Biochemist: Which surface does this nanobody cover on its target, a response regulator transcription factor from a Chthoniobacterales bacterium?

The target is: MRVLIADDERAFATTFADLLRSCGHEVVDVVFSGLDAIRSYHRHRPDVVLMDFNMARLNGLTACRNILSSDPAGRIIFLTGVSNAADLDPLLSGAIASLRKPIKVQELEDVLRNLQGGPAAPAQADGK

The starting nanobody is: EVQLVESGGGLVQAGGSLRLSCVASGITLSDSSLAWYRQPPGNERDWVATIEGGDSVYADSVKGRFTVSRDNAKNTLYLQMNSLEPEDTATYYCWDSLHQIWGQGTLVTVSS

Structural biologist: A mostly helical patch. Target L35 and I38 offer hydrophobic surface beside R39, H42 and R43, a loop contributes R57 and L58, and a polar stretch presents T62, R65, N66, S69 and S70. Numbering runs sequentially along each chain, without an antibody scheme. All structures and binding effects here are computed, not measured.

Biochemist: Judge S to T at position 97, in CDR3, where the serine grazes target T62, R65 and N66. Does binding drop?

Structural biologist: Yes, it is predicted to drop. No reliable binding pose emerges, so the cause is unclear. The starting nanobody remains the parent sequence, the best so far, on which each variant is built.

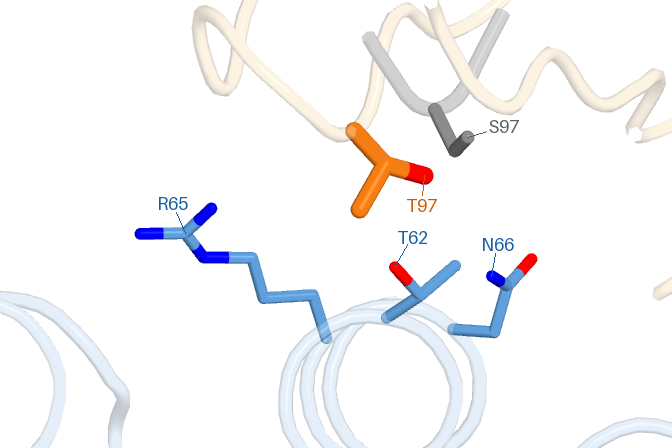
S to T at position 97 near target T62, R65 and N66, with the old side chain gray, the new one orange and target residues blue. Throughout, dashed lines are the polar contacts of just the one model drawn; only those that persist from model to model count as bonds in the text.

Biochemist: Binder E52, in CDR2, rests against target L35 and L58. Would E to F at position 52 be a step backward?

Structural biologist: Yes, predicted binding worsens. Phenylalanine ordinarily suits leucine neighbours, but this complex is too uncertain to show where the ring goes.

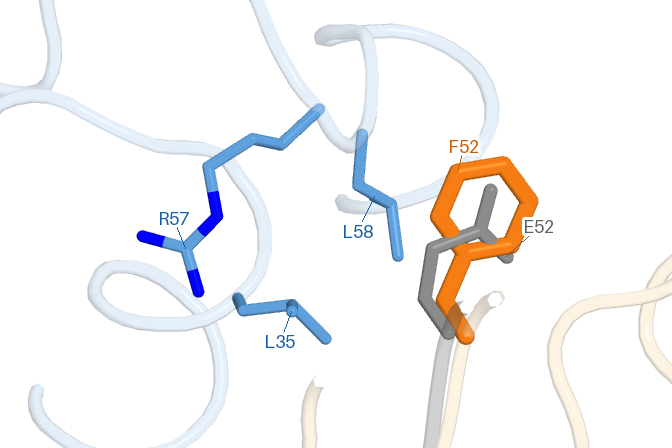
E to F at position 52, with target L35, R57 and L58.

Biochemist: Pair that swap with S to A at position 56, where the serine skims target L35. Weaker than the parent sequence, or stronger?

Structural biologist: Weaker, the prediction says. The added alanine brings no rescue, and neither new side chain can be placed reliably.

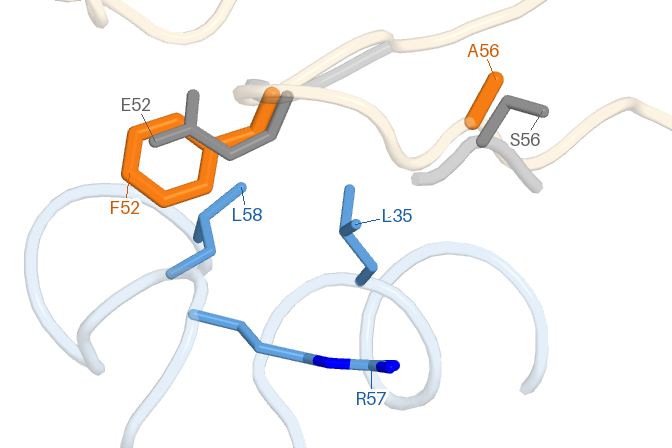
E to F at position 52 and S to A at position 56, with target L35, R57 and L58.

Biochemist: In CDR3, Q100 lies against target R65 and hydrogen-bonds to it. Verdict on Q to G at position 100?

Structural biologist: Detrimental, as modelled, with no settled pose. Glycine removes the side chain that meets R65 and may also loosen the loop.

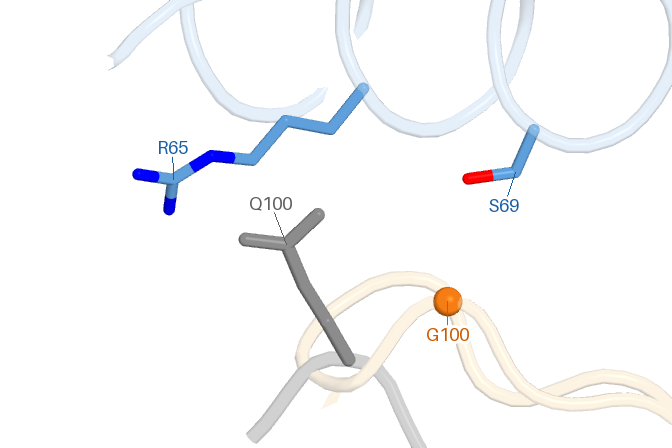
Q to G at position 100, with target R65 and S69.

Biochemist: Take G to E at position 54 with S to I at position 97. G54, in CDR2, has no lasting target contact, while S97 brushes target T62, R65 and N66. Does binding improve?

Structural biologist: No, it is expected to worsen. The arrangement is uncertain, and I can't separate the two swaps' effects.

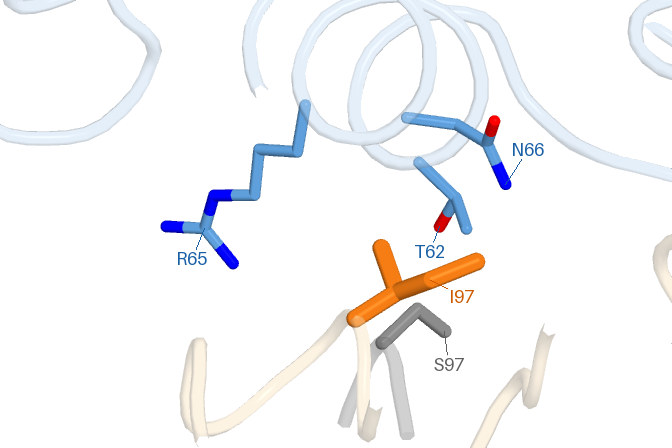
S to I at position 97, with target T62, R65 and N66.

Biochemist: Say we engineer E to L at position 52, beside the target leucines, and Y to H at position 58, where the CDR2 tyrosine grazes target R39. Gain, loss, or no real change?

Structural biologist: A predicted loss. Leucine against leucines is reasonable chemistry, but without a dependable pose neither swap can be blamed.

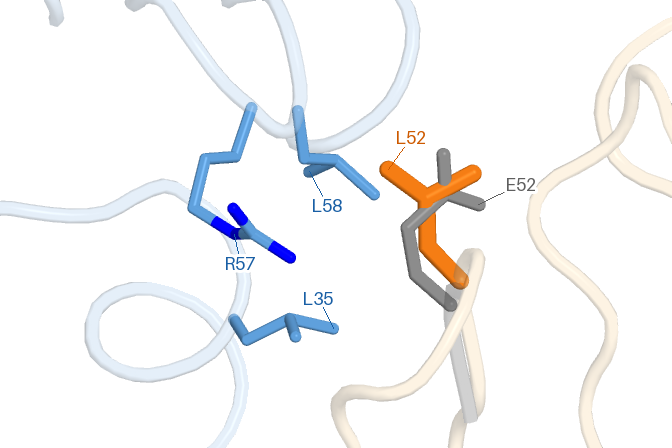
E to L at position 52, with target L35, R57 and L58.

Biochemist: Judge E to H at position 52, again replacing the glutamate against target L35 and L58. Does binding drop?

Structural biologist: Yes, computed binding drops, and the pose is unresolved. Perhaps this parent sequence benefits from a negative charge near target R57.

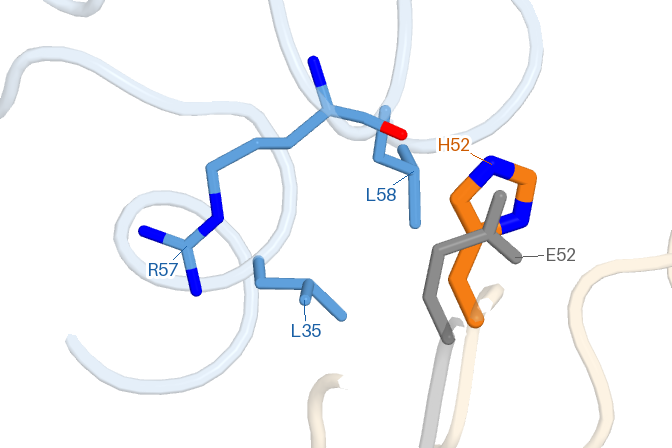
E to H at position 52, with target L35, R57 and L58.

Biochemist: Combine that histidine with S to A at position 33, in CDR1, where the serine just reaches target L58, T62 and N66. A step backward?

Structural biologist: Yes, modelled binding worsens, again without a trustworthy pose. The alanine apparently can't offset the histidine, and the parent sequence stays unchanged.

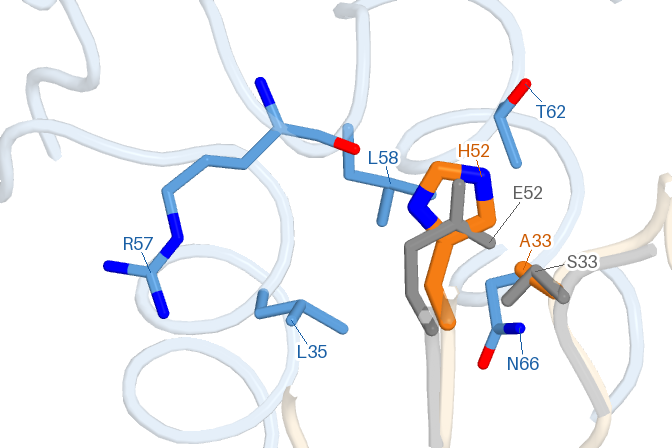
E to H at position 52 and S to A at position 33, with target L35, R57, L58, T62 and N66.

Biochemist: Now pair S to A at position 33 with G to E at position 53, a CDR2 site lacking steady target contact. Weaker or stronger?

Structural biologist: Stronger, by prediction, so both enter the parent sequence. Binder A33 only grazes target T62, and E53 finds no steady partner, so contacts don't explain the gain. Extra negative charge might suit this arginine-rich surface, but neither swap is tested alone.

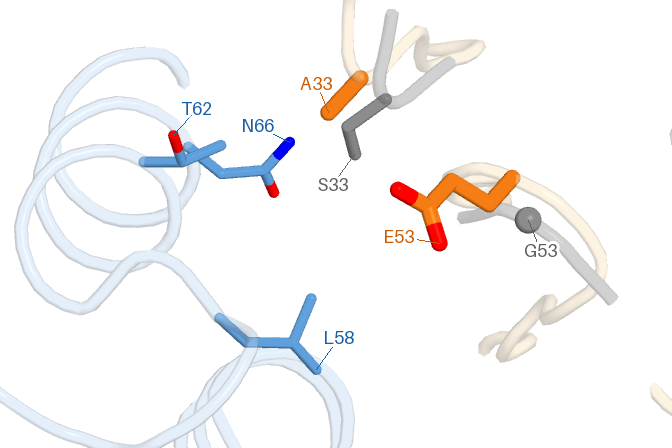
S to A at position 33 and G to E at position 53, with target L58, T62 and N66.

Biochemist: In CDR2, T50 sits against target L35 and hydrogen-bonds to N66, while binder Y58 skims target R39. Verdict on T to S at position 50 with Y to G at position 58?

Structural biologist: Strongly detrimental in the prediction, with no credible pose. Serine lacks a methyl group that may fit against L35, and glycine could destabilize the strand. Either might be responsible.

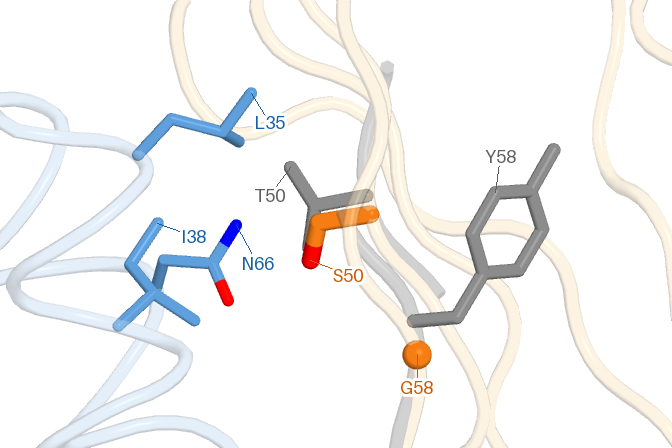
T to S at position 50 and Y to G at position 58, with target L35, I38 and N66.

Biochemist: In CDR3, W95 lies across target R65, N66 and S69. Does W to Q at position 95, with Y to Q at position 58 near target R39, improve binding?

Structural biologist: Yes, predicted binding improves, and both are kept. Binder Q95 hydrogen-bonds to target S69, while Q58 still only brushes R39. Framework Y37 trades its hydrogen bond to S69 for packing, and binder E52 gains contact with target L35 and R57. Glutamine may suit the polar helix better than a bulky ring, though the credit belongs to the pair.

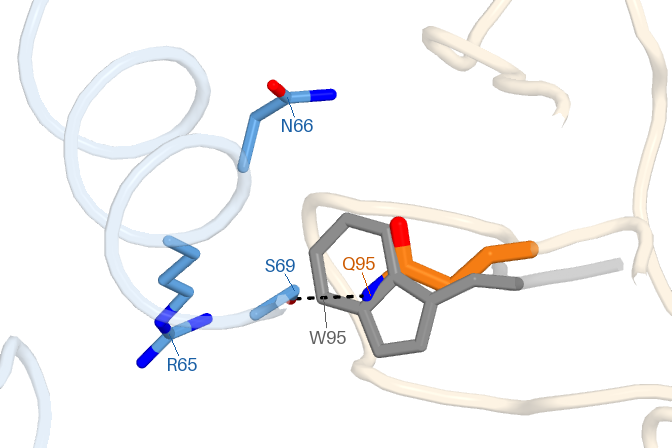
W to Q at position 95, with target R65, N66 and S69.

Biochemist: Binder E52 now meets target L35 and R57, and S97 touches and hydrogen-bonds to target N66. Say we combine E to F at position 52 with S to T at position 97. Gain, loss, or no real change?

Structural biologist: A computed gain, and both carry forward. F52 spans target L35, R57 and L58, and T97 nestles against target T62, R65 and N66, although binder L98 loses its packing with T62. Each swap loses alone in the starting nanobody, so they presumably need each other or the intervening changes.

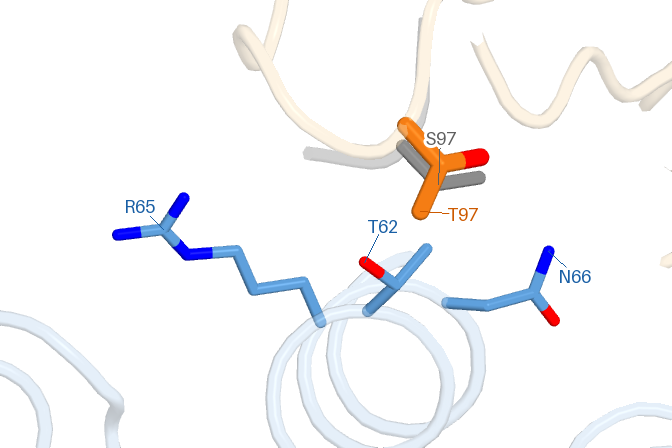
S to T at position 97, with target T62, R65 and N66.

Biochemist: Judge S to A at position 56 with Q to W at position 95. The serine grazes target L35, and the glutamine hydrogen-bonds to target S69. Does binding drop?

Structural biologist: Yes, it is predicted to drop sharply, leaving no reliable pose. That fits a preference for glutamine at 95, although the alanine may contribute.

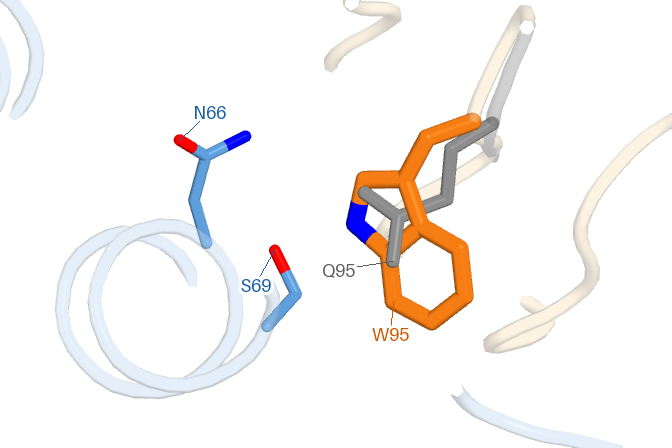
Q to W at position 95, with target N66 and S69.

Biochemist: Would T to D at position 50 with Q to S at position 95 be a step backward? The threonine contacts target L35 and N66, the glutamine S69.

Structural biologist: Yes, a long one, as modelled, and the geometry is uncertain. Aspartate would put a charge beside hydrophobic L35, and serine may be too short to reach S69.

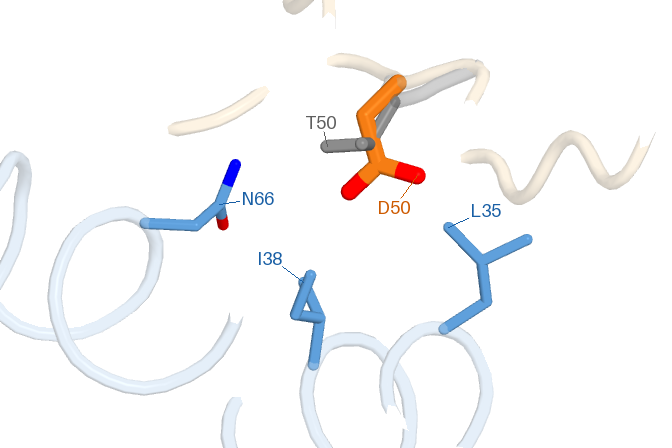
T to D at position 50, laid onto the earlier design's pose, with target L35, I38 and N66.

Biochemist: Binder T97 rests on target T62, R65 and N66. Would T to A at position 97 bind weaker than the parent sequence, or stronger?

Structural biologist: Weaker is the expectation. Alanine keeps only the N66 contact, and framework R45 loses its hydrogen bond to the backbone of target S69. In this setting, threonine seems to fill space that alanine can't.

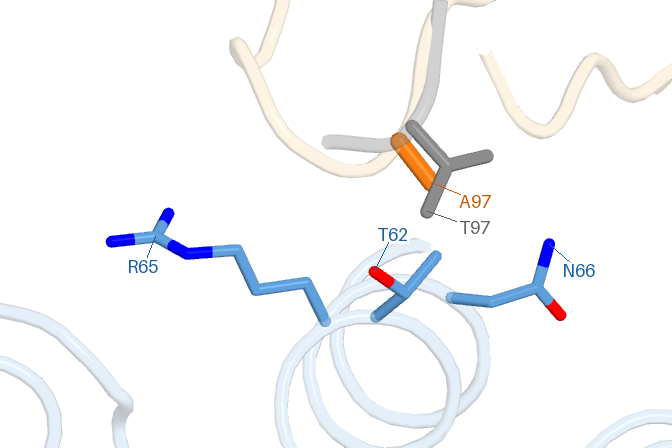
T to A at position 97, with target T62, R65 and N66.

Biochemist: In CDR3, L98 hydrogen-bonds through its backbone to target R65. Verdict on L to N at position 98?

Structural biologist: Beneficial, by prediction, and it joins the parent sequence. N98 makes only glancing contact with target T62 and R65, so the contacts offer no clear explanation.

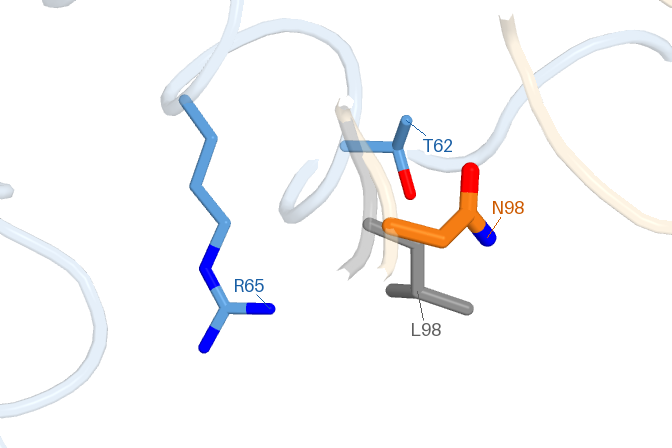
L to N at position 98, with target T62 and R65.

Biochemist: In CDR2, D55 lies against target R57 in a salt bridge, while binder Q100 leans on target R65. Does D to Q at position 55 with Q to W at position 100 improve binding?

Structural biologist: No, it makes predicted binding far worse. Q55 scarcely reaches target L35 and R57, while W100 still rests on R65. The lost salt bridge is the likelier cause, though tryptophan may carry its own cost.

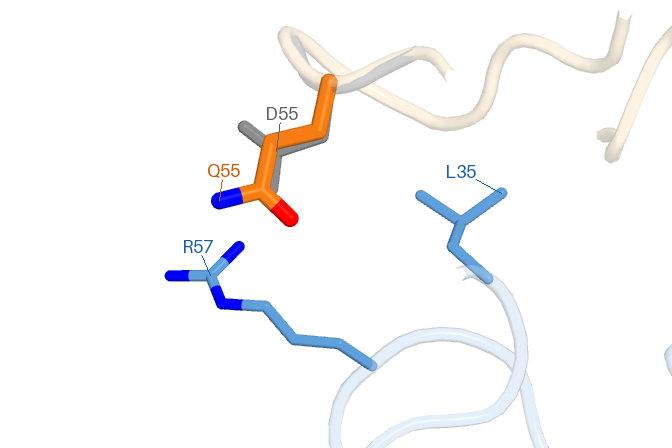
D to Q at position 55, with target L35 and R57.

Biochemist: Say we introduce T to D at position 50 alone, replacing the threonine that touches target L35 and hydrogen-bonds to N66. Gain, loss, or no real change?

Structural biologist: A large predicted loss, with no dependable pose. This swap is damaging by itself, probably because burying a carboxylate beside L35 is costly, whereas threonine offers both a methyl and a hydroxyl.

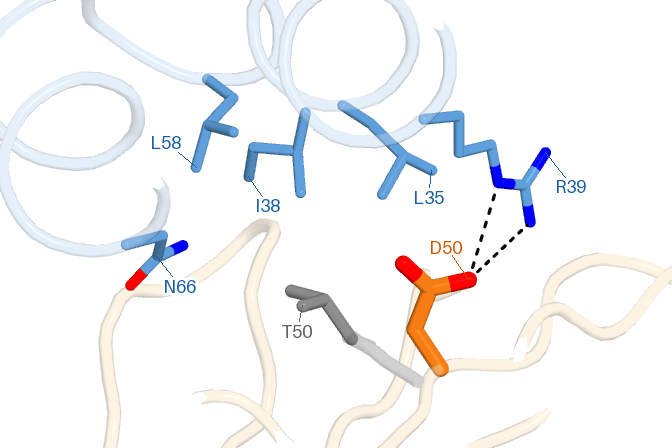
T to D at position 50, with target L35, I38, R39, L58 and N66.

Biochemist: Which design comes out best overall?

Structural biologist: The one carrying A33, F52, E53, Q58, Q95, T97 and N98, predicted to bind far better than the start, in a confidently modelled complex.

Its sequence is: EVQLVESGGGLVQAGGSLRLSCVASGITLSDSALAWYRQPPGNERDWVATIFEGDSVQADSVKGRFTVSRDNAKNTLYLQMNSLEPEDTATYYCQDTNHQIWGQGTLVTVSS

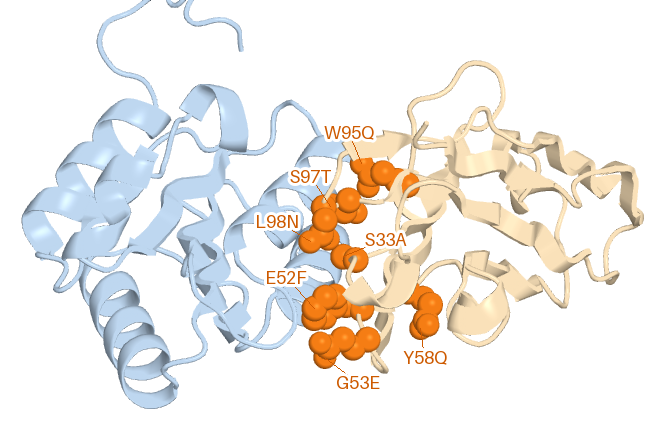
The whole final complex, with the target pale blue, the binder pale orange and side chains that differ from the start as orange spheres.

Biochemist: So what does this target want from a binder?

Structural biologist: The predictions favor nonpolar contact around target L35 and L58, supplied by binder A33, T50, F52 and V57, with acidic partners for the arginines: binder D55 for R57 and D60 for R43. The unchanged framework supplies much of the interface, with W47 against target I38, R39 and H42, Y37 hydrogen-bonding to target N66, and R45 and W102 meeting target S69.

Along the polar helix, they favor modest polar side chains: binder T50 and T97 hydrogen-bonding to N66, Q95 hydrogen-bonding to S69, and Q100 resting on R65. They argue against aspartate at 50, alanine at 97 and glycine at 100, and, from paired swaps only, against removing the charge at 55 or replacing glutamine at 95. Context matters too: F52 and T97 are favored together in the improved parent sequence, though neither is alone in the starting one.